Fitting a nanobody to a helical surface of NinB

A surface that mixes oily side chains, charges and exposed backbone poses a chemical problem: a binder must cover the nonpolar parts without stripping water from polar groups and leaving them unpaired. The target here, the NinB protein, presents such a surface across its helices and adjoining loops. All structures and outcomes below are computed predictions, untested by experiment.

Target sequence: MIKFNLTRMNLPLLITKLKELDFSKVWKVQVTERKPIRNLSQNDLYWAILEGISDHLGYTKDEIHELLKYKYLKYAKEVAGQPVVVVPSTSDLDTKQFAEYIENVLSFANEYGCSFQDGLPQHQAH

Starting nanobody: QVQLQESGGGLVQPGGSLRLSCAASGTTIRNRLMGWYRQAPGKERELVASITKGGKTYYAESVEGRFTISRDNVKNTLYLQMNSLKPEDTAMYYCRDVFTDSWGQGTQVTVSS

The predicted pose of the binder on its target:
């Protein structure tokens, strides 16, 4: 599968790549608007916090990511009259929602003696 | 869904020992983040000790060196060994499965001369 981030400046390059396809086959082409992800510094902060929690508690980053999403982000919604539990991706959160989630994650970490300053772990004094 | 039942609380003199048990049912507590919490009258519930997936343990500063958390995967039971008990350890003690927010009913520990 070819993925290509199309801009006005690189349109000729996409045309060249399409001409190189094997036309003895039938191809499906999809074009979708690329949406910006959230503020990259906020996402970098989150994963740095997870690294510290992972080291402190002995989980992998992916494990703690999934467990914390389940703990703090799960919600019920109605599908065809039935309640369904949904756990969204953190990429589905807007900046405010993600900041609130990060505050919950920091509170969780602090309960276990893992605190942070500017996304960097700190040793807690006795 | 995990169900938790604490036991082993009671009245003990200062310097004494107690062992709390938390029997789990409905699912295994193996590899779960489990904790003991306590709540004294008029105070907020606080973490006392926890045990992680790999068996790593964490203790509140006030109980470090006196309390020991452990888990028996065969009996599906969490323990808190409490030694050198002090009057300030008097509280209702709760077992928790942290990521599911499951709590037991609590067991009272009273340390009094």
């Amino acid at each position: 599968m070819i993925k290509f981030n199309l801009t006005r400046m690189n349109l000729p390059l996409l045309i060249t790549k399409l001409k190189e396809l094997d036309f003895s086959k039938v191809w499906k082409v999809q074009v979708t608007e690329r949406k910006p992800i959230r503020n990259l510094s906020q996402n970098d902060l989150y994963w740095a916090i997870l690294e510290g929690i992972s080291d402190h508690l002995g989980y992998t980053k992916d494990e703690i990511h999934e467990l914390l999403k389940y703990k703090y982000l799960k919600y019920a919604k109605e599908v065809a009259g039935q309640p369904v539990v949904v756990v969204p991706s953190t990429s589905d959160l807007d900046t405010k929602q993600f900041a609130e989630y990060i505050e919950n994650v920091l509170s969780f970490a602090n309960e276990y003696g893992c605190s942070f300053q500017d996304g960097l772990p700190q040793h807690q004094a006795h | 869904q995990v169900q938790l039942q604490e036991s082993g609380g009671g009245l003990v003199q200062p310097g004494g020992s107690l062992r709390l048990s938390c029997a789990a049912s409905g699912t295994t507590i193996r590899n779960r983040l489990m904790g003991w919490y306590r709540q004294a009258p008029g105070k907020e519930r606080e973490l006392v000790a926890s045990i992680t997936k790999g068996g790593k343990t964490y203790y509140a500063e006030s109980v470090e060196g006196r309390f020991t958390i452990s888990r028996d995967n065969v009996k599906n039971t969490l323990y808190l060994q409490m030694n050198s008990l002090k009057p300030e350890d008097t509280a209702m003690y709760y077992c928790r499965d942290v990521f599911t927010d499951s709590w037991g009913q609590g067991t009272q520990v009273t340390v009094s001369s």

Numbering is sequential along each chain and follows no antibody scheme. The nanobody meets NinB with its three binding loops, CDR1 to CDR3, and its framework residues Tyr37 and Leu47. Every swap is made in the nanobody, on the running best, which at first is the starting design.

1. F99Y adds a hydroxyl to Phe99 in CDR3, which rests against the target's Leu67, Leu68 and Phe108. One would expect this variant to bind more weakly than the running best. It cannot be placed reliably on NinB, so its contacts are unknown, but burying a hydroxyl among nonpolar side chains is plausibly costly.

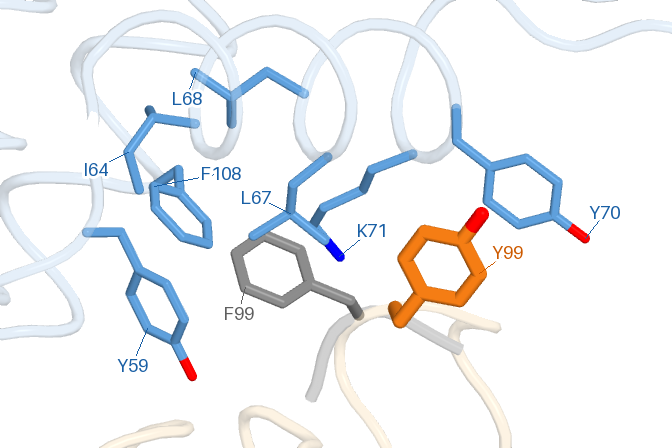
F99Y, with the old side chain gray, the new one orange and target residues, including Leu67, Leu68 and Phe108, blue. Only one of the repeated predictions is pictured each time, with dashes for its possible hydrogen bonds; the text goes by what most predictions agree on, which may be fewer bonds.

2. K56R exchanges one positive side chain for another in CDR2, where Lys56 hydrogen bonds to the backbone of the target's His56. Where this swap is made, predicted affinity is roughly preserved. Arginine bonds to the same backbone, which probably explains the tie, and lysine stays.

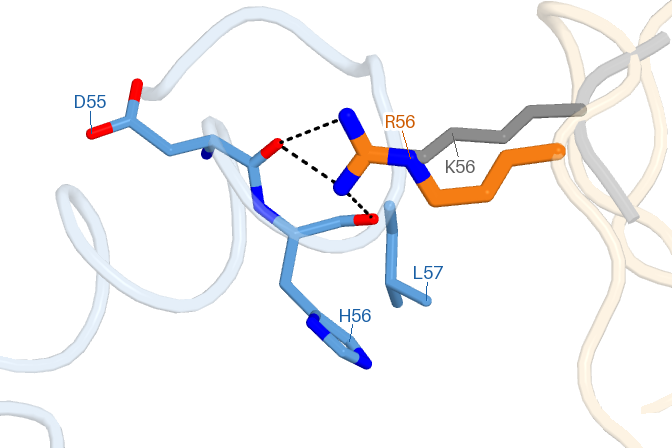
K56R beside the target's Asp55, His56 and Leu57.

3. Y58R replaces a CDR2 tyrosine that lies against the target's His56 and Leu57 and hydrogen bonds to that histidine's backbone. The sequence containing Y58R is predicted to bind more tightly and becomes the running best. Arg58 touches the target's His56 and Gly113 but loses the hydrogen bond, so the contacts do not explain the gain.

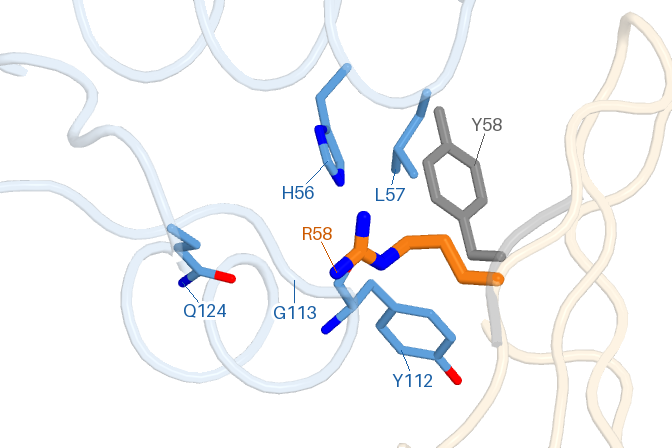
Y58R with the target's His56, Leu57, Tyr112 and Gly113.

4. F99R puts a positive charge where the binder's Phe99 meets the target's Leu67, Leu68 and Phe108. In the prediction, this binder falls far below the running best. No dependable arrangement of the complex emerges, perhaps because a nonpolar patch cannot replace the water that arginine would shed.

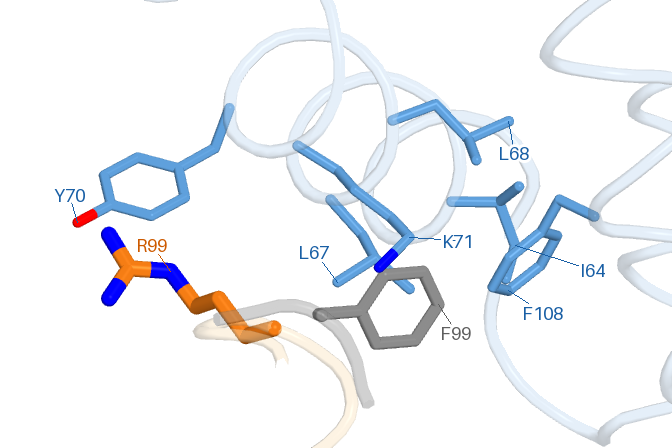
F99R near the target's Leu67, Leu68, Lys71 and Phe108.

5. F99E offers those same leucines and phenylalanine a negative charge instead. One would expect the variant to bind far more weakly than the running best. Its placement is also uncertain. With both signs of charge faring badly, the likely trouble is lost nonpolar contact, for which the target's nearby Lys71 does not appear to compensate.

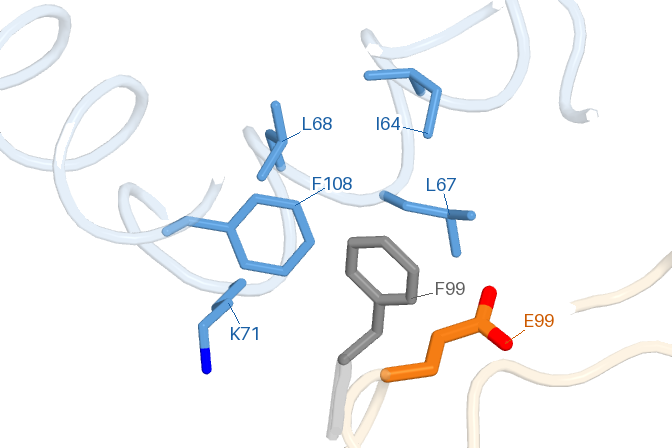
F99E laid onto the earlier design's pose, with the target's Leu67, Leu68, Lys71 and Phe108.

6. V98R lengthens and charges a CDR3 residue that contacts the target's Phe108 and Tyr112 and makes a backbone hydrogen bond with its Lys71. With this swap, computed affinity drops steeply. The variant has no clear binding position. Arginine may crowd the aromatic rings while being repelled by the lysine.

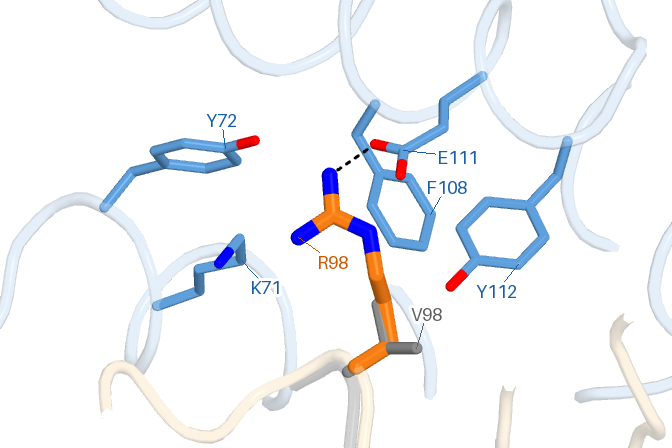
V98R among the target's Lys71, Phe108, Glu111 and Tyr112.

7. L33P alters CDR1, where Leu33 leans on the target's Phe108 and Tyr112 and makes a backbone hydrogen bond with its Tyr59. The sequence containing proline is predicted to bind far more loosely, and it yields no trustworthy complex. Proline has no backbone NH and restricts the chain's shape, so it could disrupt both the bond and the nonpolar fit.

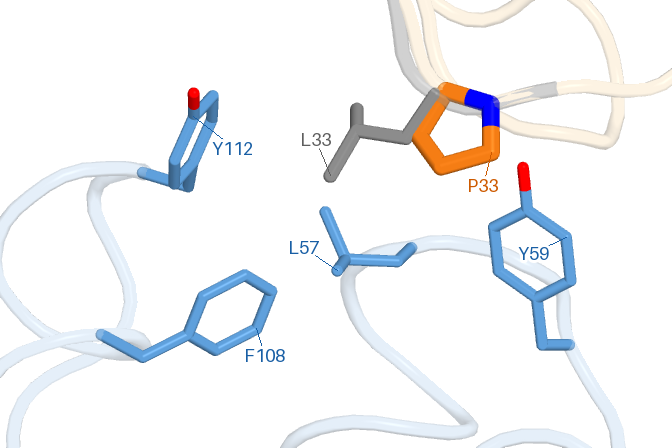
L33P laid onto the earlier design's pose, with the target's Leu57, Tyr59, Phe108 and Tyr112.

8. F99L keeps a nonpolar side chain facing the target's Leu67, Leu68 and Phe108 but removes the ring. As modelled, this binder badly underperforms the running best, and its position on NinB is unresolved. Being hydrophobic is apparently insufficient here: phenylalanine's size and flat shape probably matter too.

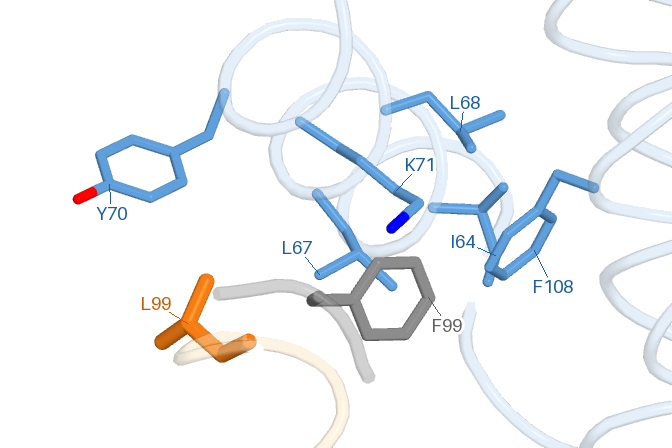
F99L near the target's Ile64, Leu67, Leu68 and Phe108.

9. K56R returns, now in a binder carrying Arg58, where Lys56 only grazes the target's Asp55 and His56. One would expect this variant to bind more tightly than the running best, and it is carried forward. Arg56 hydrogen bonds to the backbone of the target's Asp55. Earlier it merely replaced a bond, whereas here it adds one, which may be why the same swap has a different value.

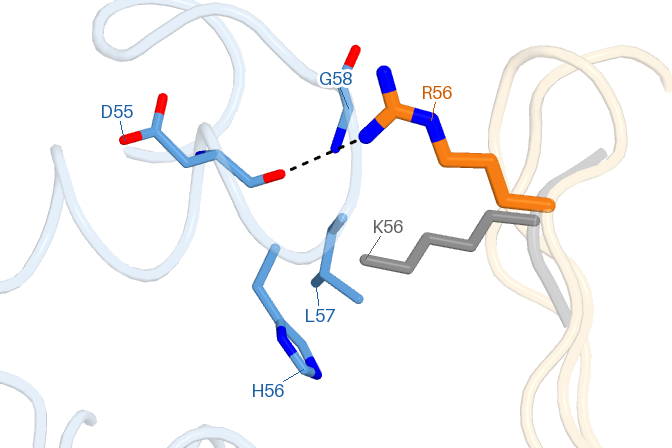
K56R with the target's Asp55, His56, Leu57 and Gly58.

10. K53N shortens and neutralizes a CDR2 lysine that lies along the target's Tyr59 and forms a salt bridge with its Glu63. Where K53N is made, predicted affinity falls sharply. No reliable complex is available to inspect, but asparagine cannot form a salt bridge and probably offers the ring too little hydrocarbon.

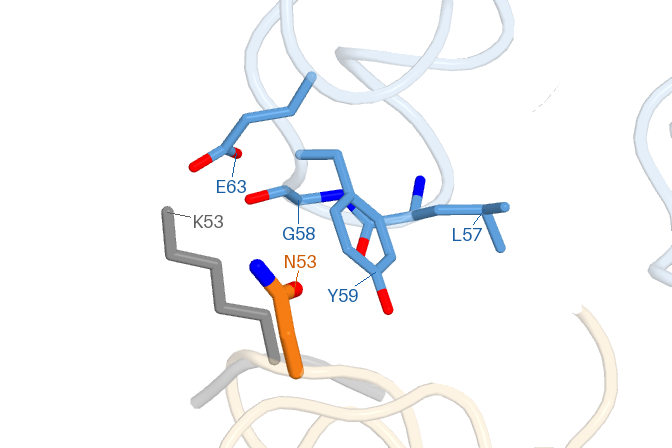
K53N beside the target's Tyr59 and Glu63.

11. L33A trims the binder's leucine that contacts the target's Phe108 and Tyr112 and bonds through backbone with its Tyr59. The sequence containing alanine is expected to bind more loosely. Ala33 keeps the bond and touches that tyrosine, but leaves the other rings. Neighboring contacts rearrange, with the binder's Ser50 also losing the target's Tyr112. An intact backbone bond may explain why alanine costs less than proline.

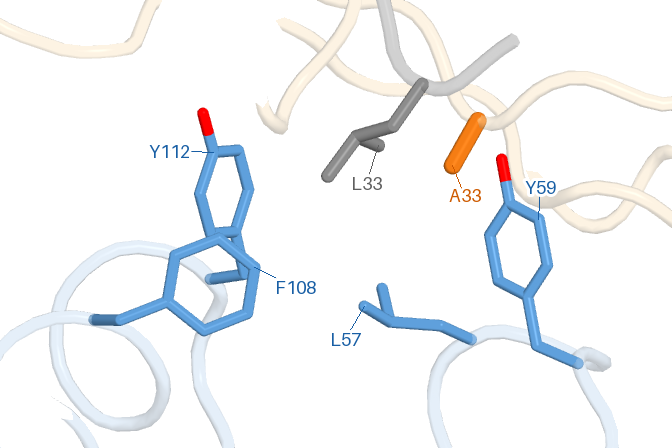
L33A with the target's Leu57, Tyr59, Phe108 and Tyr112.

12. R58Q/R96Y replaces two binder arginines. Arg58 only skims the target's Tyr112 and Gly113, while Arg96 in CDR3 hydrogen bonds to that tyrosine but sits near the target's positive Lys71. This binder is predicted to outperform the running best, and both swaps are kept. Gln58 hydrogen bonds to the backbone of the target's Glu111 and Gly113 and rests on its Tyr112, while Tyr96 hydrogen bonds to its Lys71. New backbone bonds and relief of repulsion could both help, but other contacts shift too, and neither swap can take sole credit.

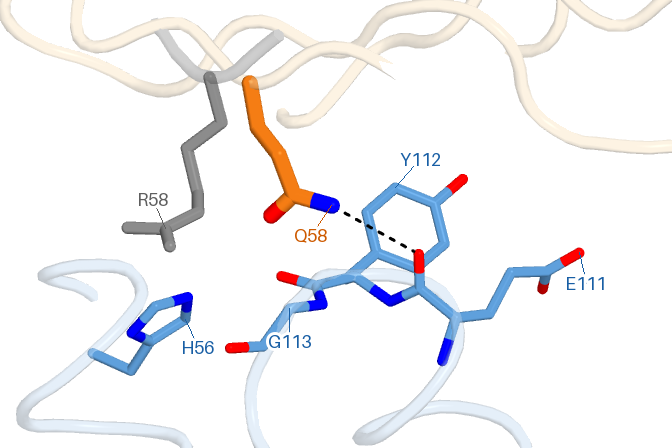
R58Q beside the target's His56, Glu111, Tyr112 and Gly113.

13. Q58Y restores the starting tyrosine in place of the glutamine bonded to the backbone of the target's Glu111 and Gly113. One would expect the variant to bind far more weakly than the running best. Tyr58 lies against the target's Tyr112 and Gly113 without those bonds. Tyrosine has now trailed both arginine and glutamine, suggesting that a flexible polar side chain suits this position better than a ring.

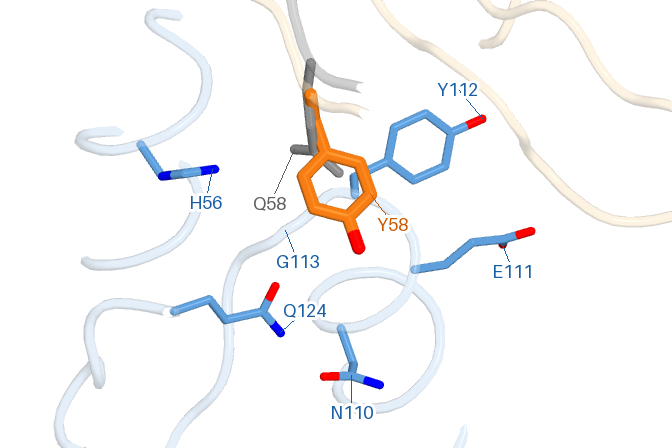
Q58Y near the target's His56, Glu111, Tyr112 and Gly113.

14. Y96N shortens the binder residue that hydrogen bonds to the target's Lys71. With this swap, modelled affinity declines greatly. Asn96 loses the bond and only brushes the target's Tyr112, while contacts shift in all three loops. A neutral side chain alone seems insufficient, and tyrosine's reach probably matters.

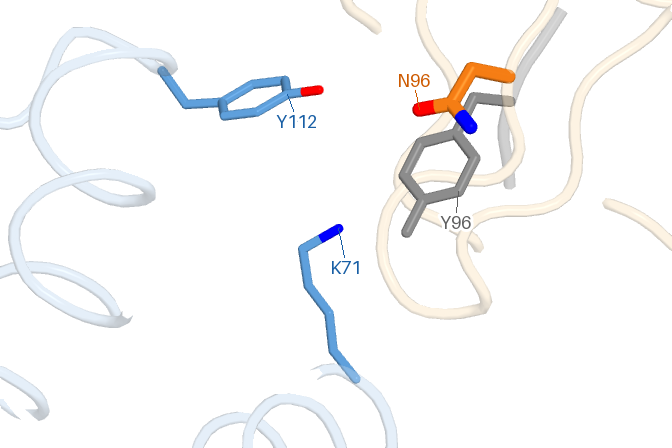
Y96N with the target's Lys71 and Tyr112.

15. F99K puts lysine in place of the binder's Phe99, which now sits against the target's Tyr59 and Leu67. The sequence containing F99K is predicted to bind far more loosely, with no well-defined placement. As with the other charged replacements, the likely costs are a lost ring and a charge in nonpolar surroundings.

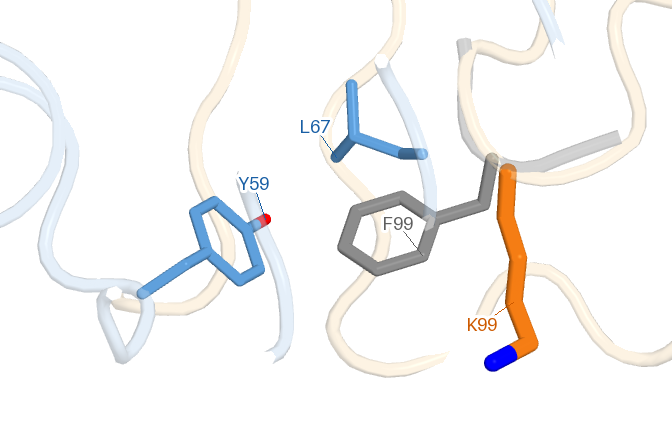
F99K laid onto the earlier design's pose, with the target's Tyr59 and Leu67.

16. T52A shrinks a CDR2 threonine that touches the target's Leu57 and Tyr59 but no longer has its original hydrogen bond to that leucine's backbone. As computed, this binder outperforms the running best and replaces it. Ala52 still touches the tyrosine. The binder's Leu33 and Arg56 now reach the target's Leu57, and Arg56 regains its bond to the target's Asp55 backbone, although the binder's Lys53 loses one to the target's Gly58. Removing a hydroxyl with no partner on NinB may let neighboring residues settle closer.

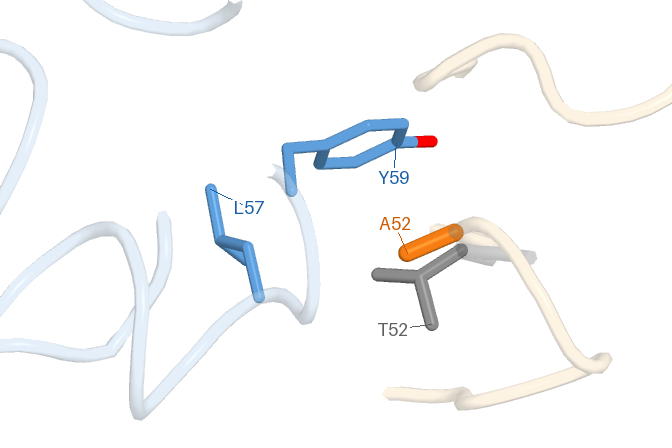
T52A beside the target's Leu57 and Tyr59.

17. N31H/R32G changes adjacent CDR1 residues: Asn31 makes a backbone hydrogen bond with the target's Tyr59, which Arg32 scarcely contacts. Where both swaps are made, predicted affinity plunges. His31 and Gly32 each make a backbone bond with that tyrosine, but the binder's Leu33 and Ala52 lose touch with it, even as CDR3 gains contacts. Glycine may loosen the loop, though the contacts give no clear explanation and the two swaps cannot be separated.

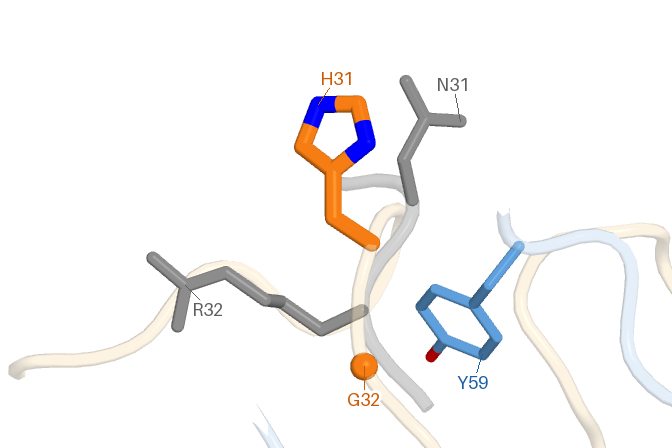
N31H/R32G with the target's Tyr59.

18. L33Y enlarges the binder's leucine that sits among the target's Leu57, Tyr59 and Tyr112 and bonds through backbone with that same Tyr59. The sequence containing L33Y is expected to bind far more loosely, and it cannot be positioned with confidence. Tyrosine is probably too bulky for a space that alanine underfills and proline fits poorly.

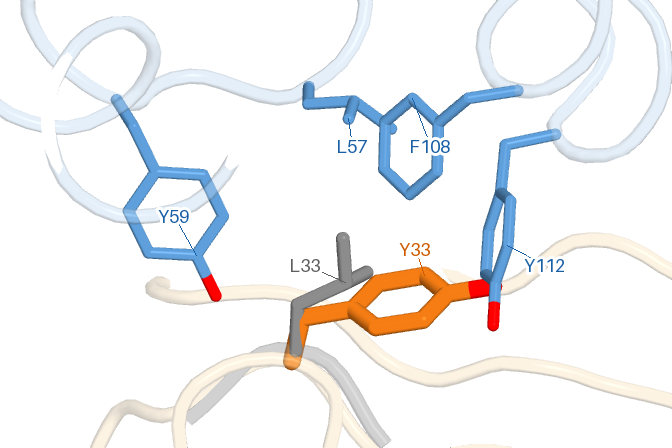
L33Y laid onto the earlier design's pose, with the target's Leu57, Tyr59, Phe108 and Tyr112.

The overall best is variant 16, which carries T52A/K56R/Y58Q/R96Y. It is predicted to bind far better than the starting design, and its interface is modelled with confidence.

Final nanobody: QVQLQESGGGLVQPGGSLRLSCAASGTTIRNRLMGWYRQAPGKERELVASIAKGGRTQYAESVEGRFTISRDNVKNTLYLQMNSLKPEDTAMYYCYDVFTDSWGQGTQVTVSS

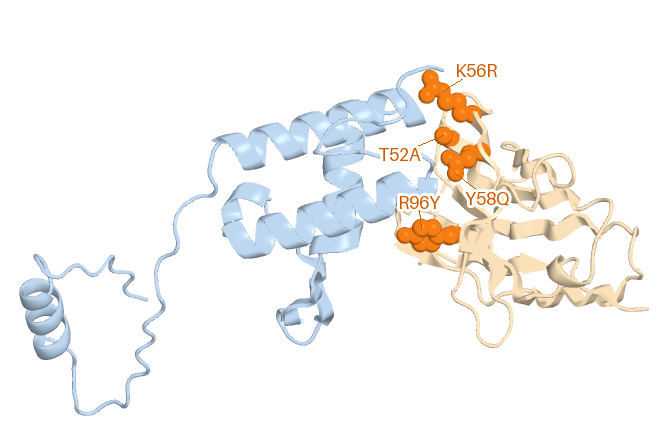
The whole final complex, with NinB pale blue, the nanobody pale orange and side chains that differ from the start as orange spheres.

The predictions favor a closely fitted nonpolar center, with the binder's Leu33, Val98 and Phe99 covering the target's Leu57, Tyr59, Leu67, Phe108 and Tyr112. Binder position 33 prefers a medium aliphatic side chain, 98 a compact nonpolar one over arginine, and 99 a plain aromatic ring. The binder's Tyr37, Leu47 and Ser50 also meet the target around Glu111 and Tyr112, but no variant tests them.

Around that center, the predictions favor polar side chains long enough to reach a partner: the binder's Arg56 and Gln58 for NinB's backbone, Lys53 for its Tyr59, and neutral Tyr96 for its Lys71. The binder's Asp101, also unvaried, forms salt bridges with the target's Lys71 and Lys74, and a small alanine suits binder position 52. The changes predicted to be worth avoiding in the binder are charge or altered shape in the center, short replacements at 53 and 96, tyrosine at 58, and the paired swap N31H/R32G.